A nanobody against a bacterial pilus assembly protein

A tryptophan on one helix of this pilus assembly protein marked the site we examined, with other helices and loops around it. Every structure and outcome here came from computation, not from experiment.

The target was: MQKTIIDSGPLIALFDGSDKYHNKVLNFIKSYKGKLITSWPVITEVSHMLDFNLQVQIDFLKWCEMGGIEVYNITQDEISNIRIMMEKYIDIPMDLANGTLMYIANKEKIKNIVSIDSDFDIYITLKKQSLNNLLKKT

The starting nanobody was: EVQLVESGGGLVQTGGSLRLSCTASGSISNFIRMGWYRQVPGTQYELVAGILLSGVTNYEDSVKGRFTISRDNAKNTLYLQMNSLKPEDTGMYYCAGLLGRPELFSWGQGTQVTVSS

In silico complex, binder last:
């Protein structure tokens, strides 16, 4: 069972048909047969970027509810791990959403990401490798 | 596994109209997003028109005012009404939809639309 982290950019592109990455993300989704995993900070970013139409925001949340993506639950005792990582990458920087995704990747030993953000080429997992961005291969 | 089947394509003169239909093997309410995509051979797919479960629609700029996407949940069918057709509308038209688990996406076999001058 393949697990892949998904960032805000692809999710926005999927729900905004005018986004220039819409077709590229659609092509990835057509053939993907695993779990897509994200975090609540990413959900918040997507919802904010879809604020041009509240019904689109609601449809996005409904899709999450239907199992389109799995929202990873980060607890209060895990915040320090994310903060320390954000401190490590202060000069890039690493925002909270990216920090939560890198934390999940380390915790769940996930190697793959779907992202438009090139900063994920820079971030290194505990196994000393960057995540493999599946969107670049499409 | 949900299957989508398109129909209603054909040959039509410039200025004419066609109505495409897409019938689902399961309930179309299981799709959070459905749409019509088209491809001219040798090009990428482009979204022509989309409709969300809520009913919110979006259209590619070149078809706004000429094409109308709609759905009939009772008939389990997605429609694309295409008016004032132009030669550049020629292509293979696909019905597609975004689902939840276990299958995220379903894509039809396509129906050919040819607009002659």

Numbering is sequential along each chain, not by an antibody scheme. Mutated residues are always the binder's, and the residues they touch are the target's.

Variant 1. We began with Arg33→Met in CDR1 and Arg101→Gly in CDR3. These arginines had rested on His22 and Gly67, respectively. The edited binder was predicted to bind far more strongly, and became the current lead. Met33 reached Leu14 and Phe15, while Gly101 had no steady partner. Methionine plausibly suited that nonpolar patch better than arginine, though either mutation could have contributed.

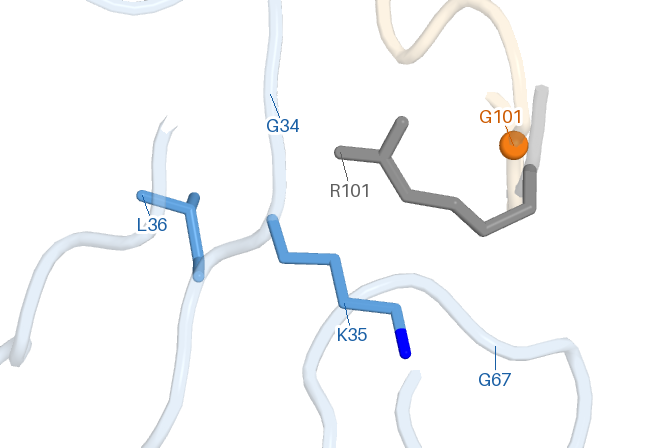
Arg101→Gly is shown with the old side chain gray, the new one orange, and target residues including Leu36 and Gly67 blue. These views use one predicted model apiece and draw its polar contacts as dashes; the text goes by what most predictions agree on, which may be fewer bonds.

Variant 2. Next came Ile32→Leu and Leu98→Ala. Both original residues lay against Phe15 and Trp63, with Ile32 also reaching Asp59, Lys62 and Met66, and Leu98 reaching Leu14. Adding the pair was expected to make binding much weaker. The binder could not be placed reliably, perhaps because reshaping one side chain and shortening the other spoiled the fit around both aromatic rings.

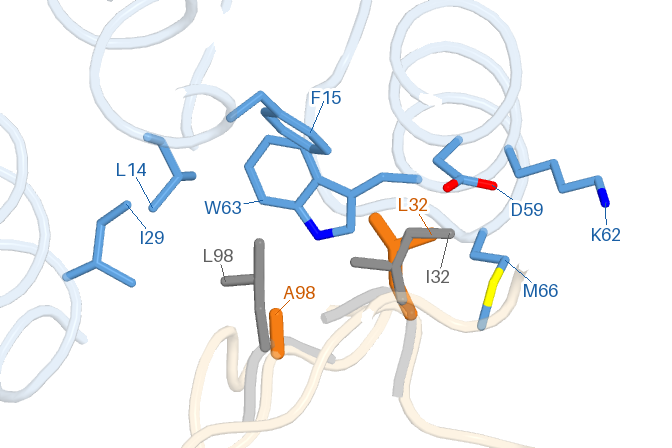
Ile32→Leu and Leu98→Ala appear with target Leu14, Phe15 and Trp63.

Variant 3. This combined Asn30→Ser, Leu52→Thr, Leu98→Phe and Leu99→Ser. Asn30 had grazed Met66, Leu52 touched Val56 and Asp59, Leu98 filled the nonpolar patch, and Leu99's backbone hydrogen-bonded to Trp63. Applied to the current lead, the set strongly disfavored predicted binding. The pose shifted: Phe98 retained Phe15 and Trp63 but lost Leu14, Ser99 only brushed Leu26, and Ser30 and Thr52 lacked steady contacts. Lost packing and the missing hydrogen bond probably both mattered.

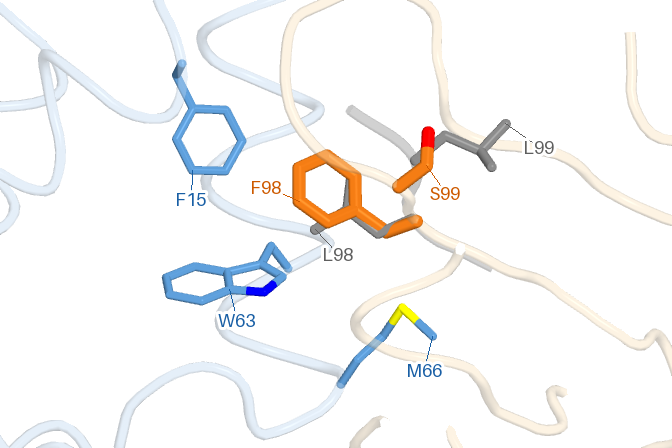
Leu98→Phe and Leu99→Ser appear near target Phe15 and Trp63, with the old binder overlaid on the new pose.

Variant 4. Asn58→Gln changed a CDR2 residue that sat against Gly17. Introducing it raised the predicted affinity, and it was carried forward. Gln58 added a hydrogen bond to Gly17's backbone, although the binder's Val56 lost touch with the target's Val56. One extra methylene apparently brought the amide within reach.

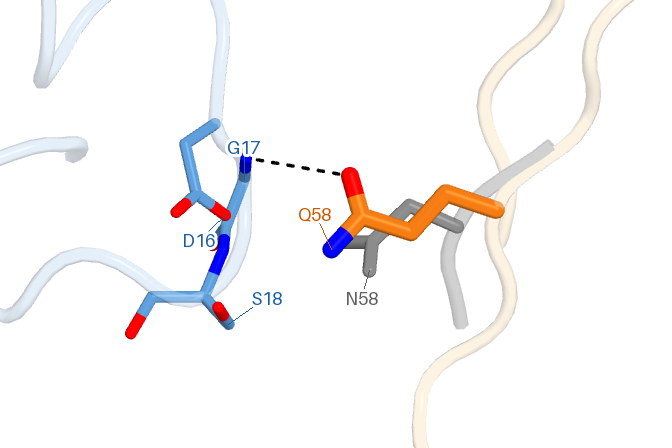
Asn58→Gln appears beside target Asp16, Gly17 and Ser18.

Variant 5. Here we had Ser54→Thr, Leu99→Phe, Gly100→Pro and Phe105→Tyr. Ser54 had hydrogen-bonded to Asp59 and Leu99 to Trp63; Gly100 skimmed Trp63 and Met66 through Gly68; Phe105 covered Leu26, Ile29 and Lys30. So edited, the binder was predicted to bind far less strongly. No dependable pose emerged. Proline may have constrained CDR3 unfavorably, but its effect was not isolated.

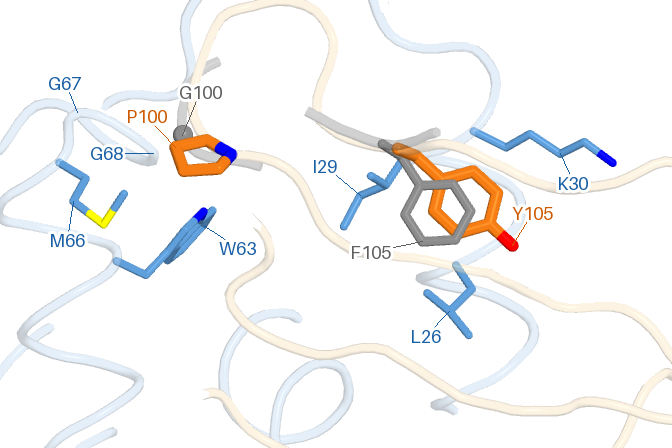
Phe105→Tyr and Gly100→Pro appear with target Leu26, Ile29 and Trp63.

Variant 6. The mutations were Met33→Leu, Gln58→Asn, Gly101→Arg and Pro102→Glu. The old residues had met Phe15, Gly17, Gly67 (lightly) and Met1, respectively. Adding these was expected to weaken binding greatly. The binder's Leu47 gained His22, but Leu33, Asn58 and Arg101 made only glancing contacts, and Glu102 none that lasted. Losing the Phe15 contact and the Gly17 hydrogen bond likely contributed.

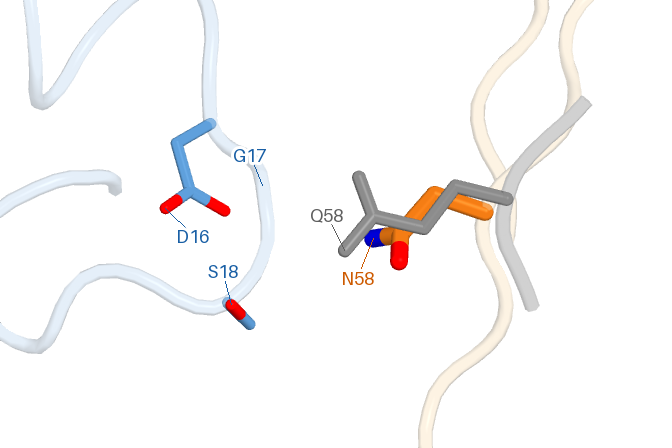
Gln58→Asn appears beside target Asp16, Gly17 and Ser18.

Variant 7. Gln58→Arg and Phe105→Trp replaced the hydrogen-bond partner of Gly17 and the ring over Leu26, Ile29 and Lys30. On the current lead, they disfavored modelled binding. Trp105 kept the same neighbors, while Arg58 traded the hydrogen bond for a salt bridge to Asp16. Salt bridges can repay little after shedding water, though the larger ring might equally have been responsible.

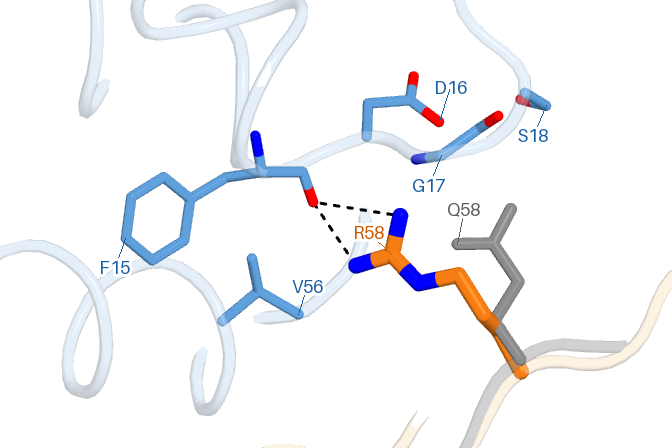
Gln58→Arg appears with target Asp16, Gly17 and Ser18.

Variant 8. We then saw Met33→His, Leu98→Tyr, Gly100→Phe and Pro102→Leu. Met33 and Leu98 had shared Phe15, Gly100 lay lightly near Trp63, and Pro102 touched Met1. Introducing these sharply lowered the predicted affinity. The model settled on no trustworthy arrangement; three new rings may have crowded the center of the site.

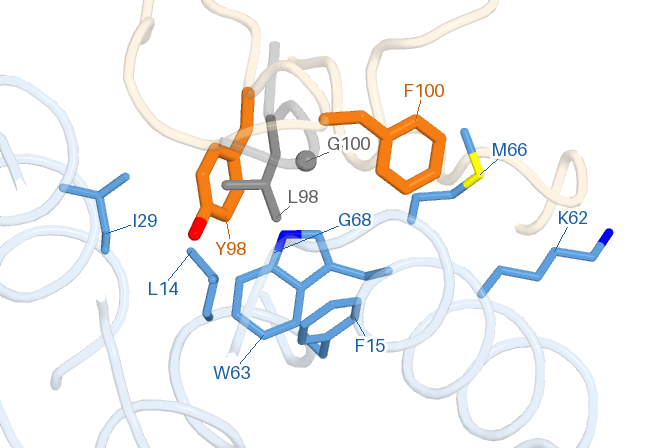
Leu98→Tyr and Gly100→Phe appear with target Phe15, Trp63 and Met66.

Variant 9. This carried Val56→His, Leu98→Ala, Leu99→Phe and Leu104→Arg. The binder's Val56 had touched Gln55, Leu98 and Leu99 both engaged Trp63, and Leu104 lay against Ile29, Leu36 and Gly68. With these mutations, it was predicted to bind much less strongly. Its placement was uncertain. Removing bulk at 98 and bringing charge to a nonpolar surface at 104 were plausible costs.

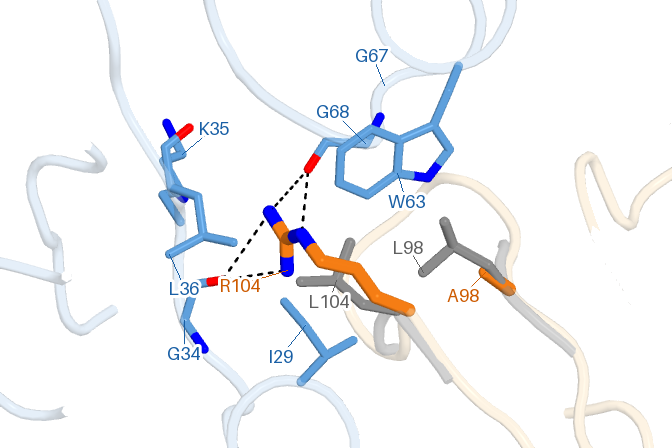
Leu104→Arg and Leu98→Ala appear with target Ile29, Leu36 and Trp63.

Variant 10. Next were Ile32→Thr, Leu98→Thr, Pro102→Lys and Phe105→Leu. The first two positions had shared Phe15 and Trp63, Pro102 met Met1, and Phe105 covered Leu26, Ile29 and Lys30. Adding the four was expected to make binding far weaker. No reliable pose was found, possibly because the small, polar threonines covered the aromatic rings poorly.

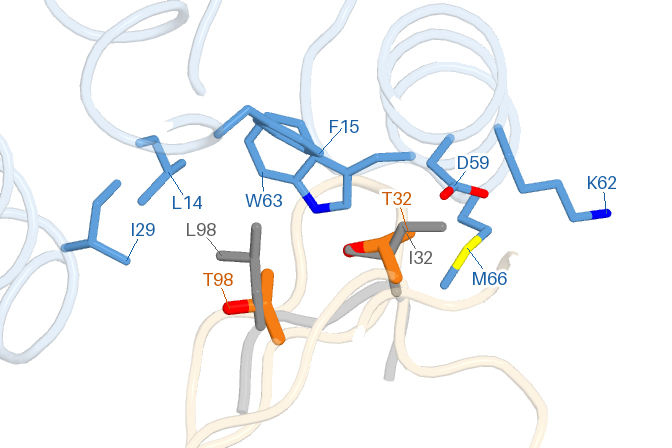
Ile32→Thr and Leu98→Thr appear near target Phe15 and Trp63, overlaid on the earlier pose.

Variant 11. Glu103→Phe altered a CDR3 residue with no steady partner. Applied to the current lead, it was about neutral for predicted binding, and the lead stayed. The ring found only Lys33, which presumably buried too little surface to matter.

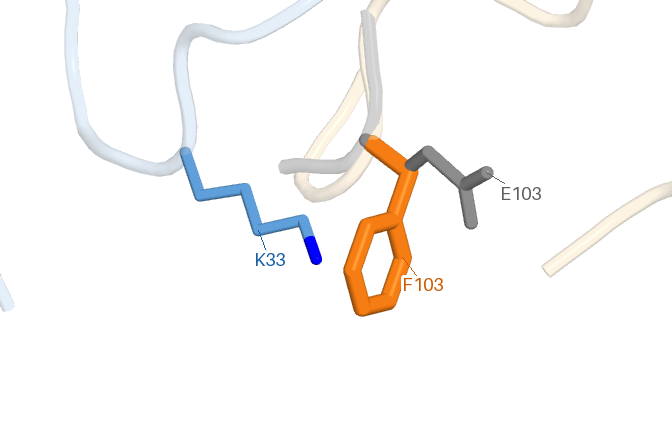
Glu103→Phe appears beside target Lys33.

Variant 12. Glu103→Phe returned with Leu52→Phe, Leu99→His and Gly100→Met. Glu103 had been free, Leu52 touched Val56 and Asp59, Leu99's backbone bonded to Trp63, and Gly100 skimmed that region. Introducing all four raised the predicted affinity, and this became the current lead. Phe52 added Phe15, and His99 kept the backbone bond. Met100 lay on Lys62 and Met66 and formed a backbone-to-backbone hydrogen bond with Gly68. Phe103 now sat among Ile29, Tyr32, Leu36 and Trp63, while the binder's Leu104 gave up Ile29 and Leu36. CDR3 had apparently rearranged, so the ring's role seemed to depend on the accompanying mutations.

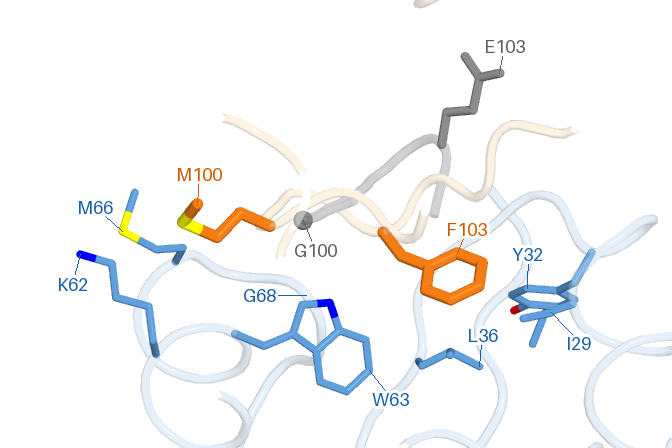
Glu103→Phe and Gly100→Met appear near target Tyr32, Trp63 and Met66, with the old binder overlaid on the new pose.

Variant 13. This made Phe52→Met, Ser54→Tyr, Gln58→Arg and Leu98→Val. Phe52 and Leu98 had both touched Phe15, while Ser54 and Gln58 hydrogen-bonded to Asp59 and Gly17. So edited, the binder was predicted to bind far less strongly. It could not be positioned with confidence, perhaps because packing and both polar links were disturbed together.

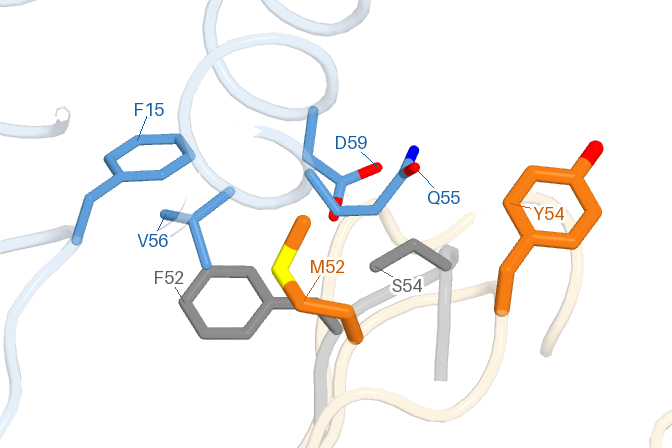
Ser54→Tyr and Phe52→Met appear near target Phe15, Gln55 and Asp59, overlaid on the earlier pose.

Variant 14. Ile32→Arg and Ser54→Asn changed two neighbors of Asp59, the first also lying on Phe15, Lys62 and Trp63. Adding them was expected to weaken binding greatly. The pose was unresolved. Despite the nearby aspartate, arginine may have been ill suited to a spot against two aromatic rings and a lysine.

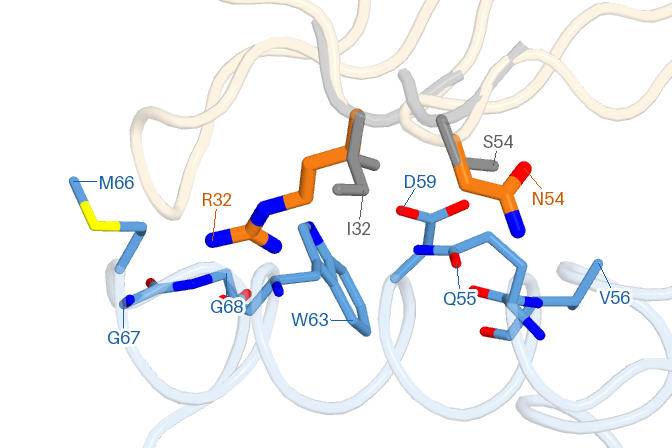
Ile32→Arg and Ser54→Asn appear near target Asp59 and Trp63, overlaid on the earlier pose.

Variant 15. Phe52→Met and Ser54→Ala replaced the ring against Phe15, Val56 and Asp59, and the serine bonded to Asp59. On the current lead, they disfavored computed binding. Met52 kept the same partners, and Ala54 bonded to Asp59 through its backbone. Other backbone bonds formed or shifted, while the binder's Met33 lost Leu14 and its Leu47 lost His22. The ring, the hydroxyl or both probably gave a better fit.

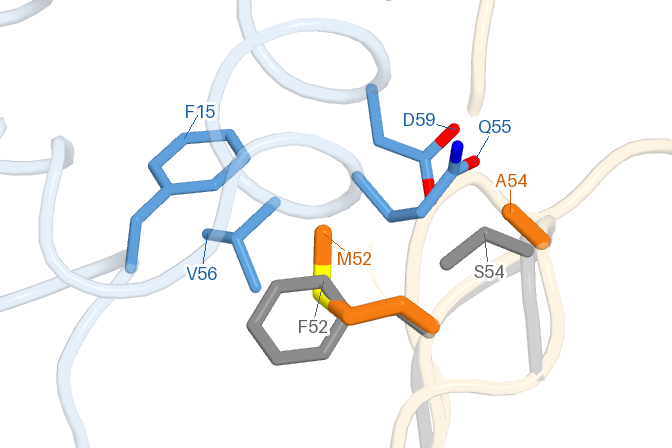
Phe52→Met and Ser54→Ala appear with target Phe15, Gln55, Val56 and Asp59.

Variant 16. This brought Phe52→Gln, Ser54→Lys, Leu98→Gly and Phe105→Tyr. Phe52 and Leu98 had flanked Phe15, Ser54 bonded to Asp59, and Phe105 covered Leu26, Ile29 and Lys30. Introducing them steeply lowered the predicted affinity. No credible pose remained, likely in part because so much nonpolar surface was removed around Phe15.

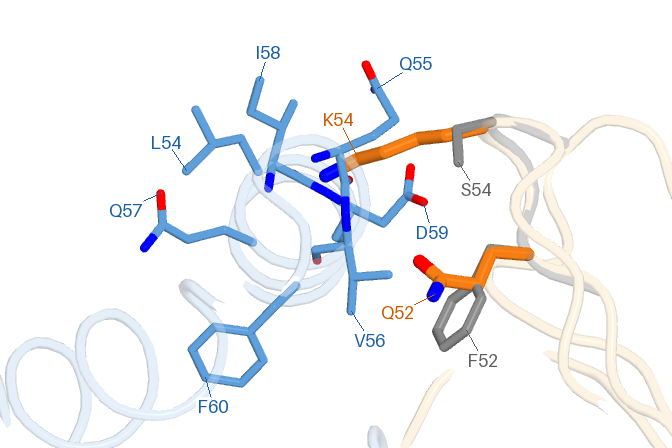
Phe52→Gln and Ser54→Lys appear near target Gln55, Val56 and Asp59, overlaid on the earlier pose.

Variant 17. Gly101→Val changed a residue that just brushed Met66, Gly67 and Gly68. With it, the binder was predicted to bind about as strongly, and it was not kept. Val101 rested on Met66 and Gly67, but these added contacts brought no evident gain.

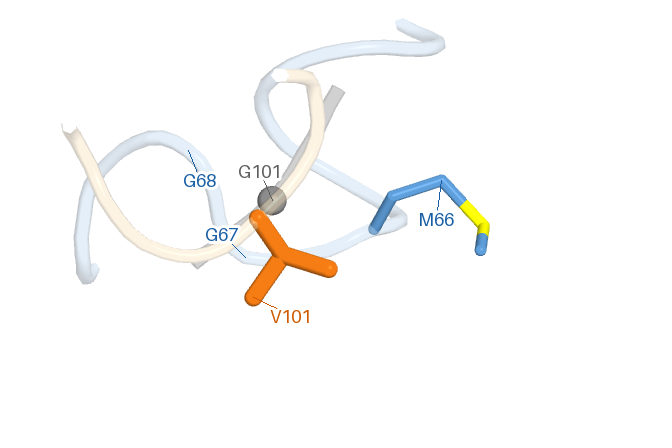
Gly101→Val appears beside target Met66, Gly67 and Gly68.

The best design overall was variant 12, predicted to bind far better than the start, with a confidently modelled interface. It carried Arg33→Met, Leu52→Phe, Asn58→Gln, Leu99→His, Gly100→Met, Arg101→Gly and Glu103→Phe.

Its sequence was: EVQLVESGGGLVQTGGSLRLSCTASGSISNFIMMGWYRQVPGTQYELVAGIFLSGVTQYEDSVKGRFTISRDNAKNTLYLQMNSLKPEDTGMYYCAGLHMGPFLFSWGQGTQVTVSS

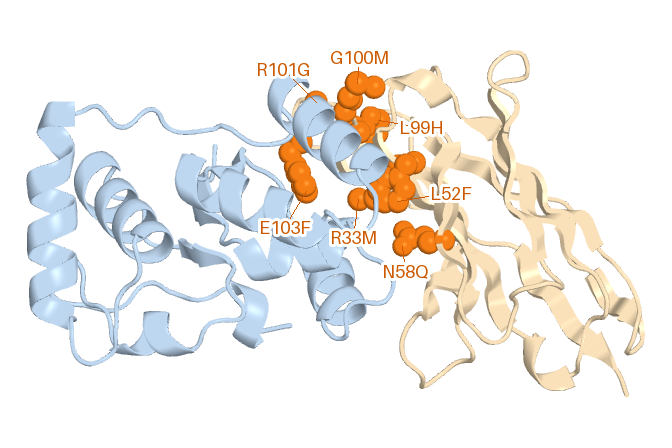
The final complex shows the target in pale blue and the binder in pale orange, with side chains that differ from the start as orange spheres.

So what did this target want? The predictions favored nonpolar cover for its Leu14, Phe15 and Trp63, supplied by the binder's Ile32, Met33, Phe52 and Leu98. They favored Met100 and Phe103 as part of a jointly altered CDR3, with Phe105 and framework Trp107 over the target's Leu26 and Lys30. The favored polar links ran from the binder's Gln58 to Gly17, Ser54 to Asp59, and the backbone at 99 to Trp63, supported by framework Tyr37 and Tyr45 bonding to His22 and Asn23.

The predictions argued against charge or lost bulk in the nonpolar center, and against counting on any new contact to help. Every variant that replaced the binder's Ile32, Ser54, Leu98 or Phe105 fared worse. Those mutations always came with others, so the case for keeping these residues was consistent but indirect.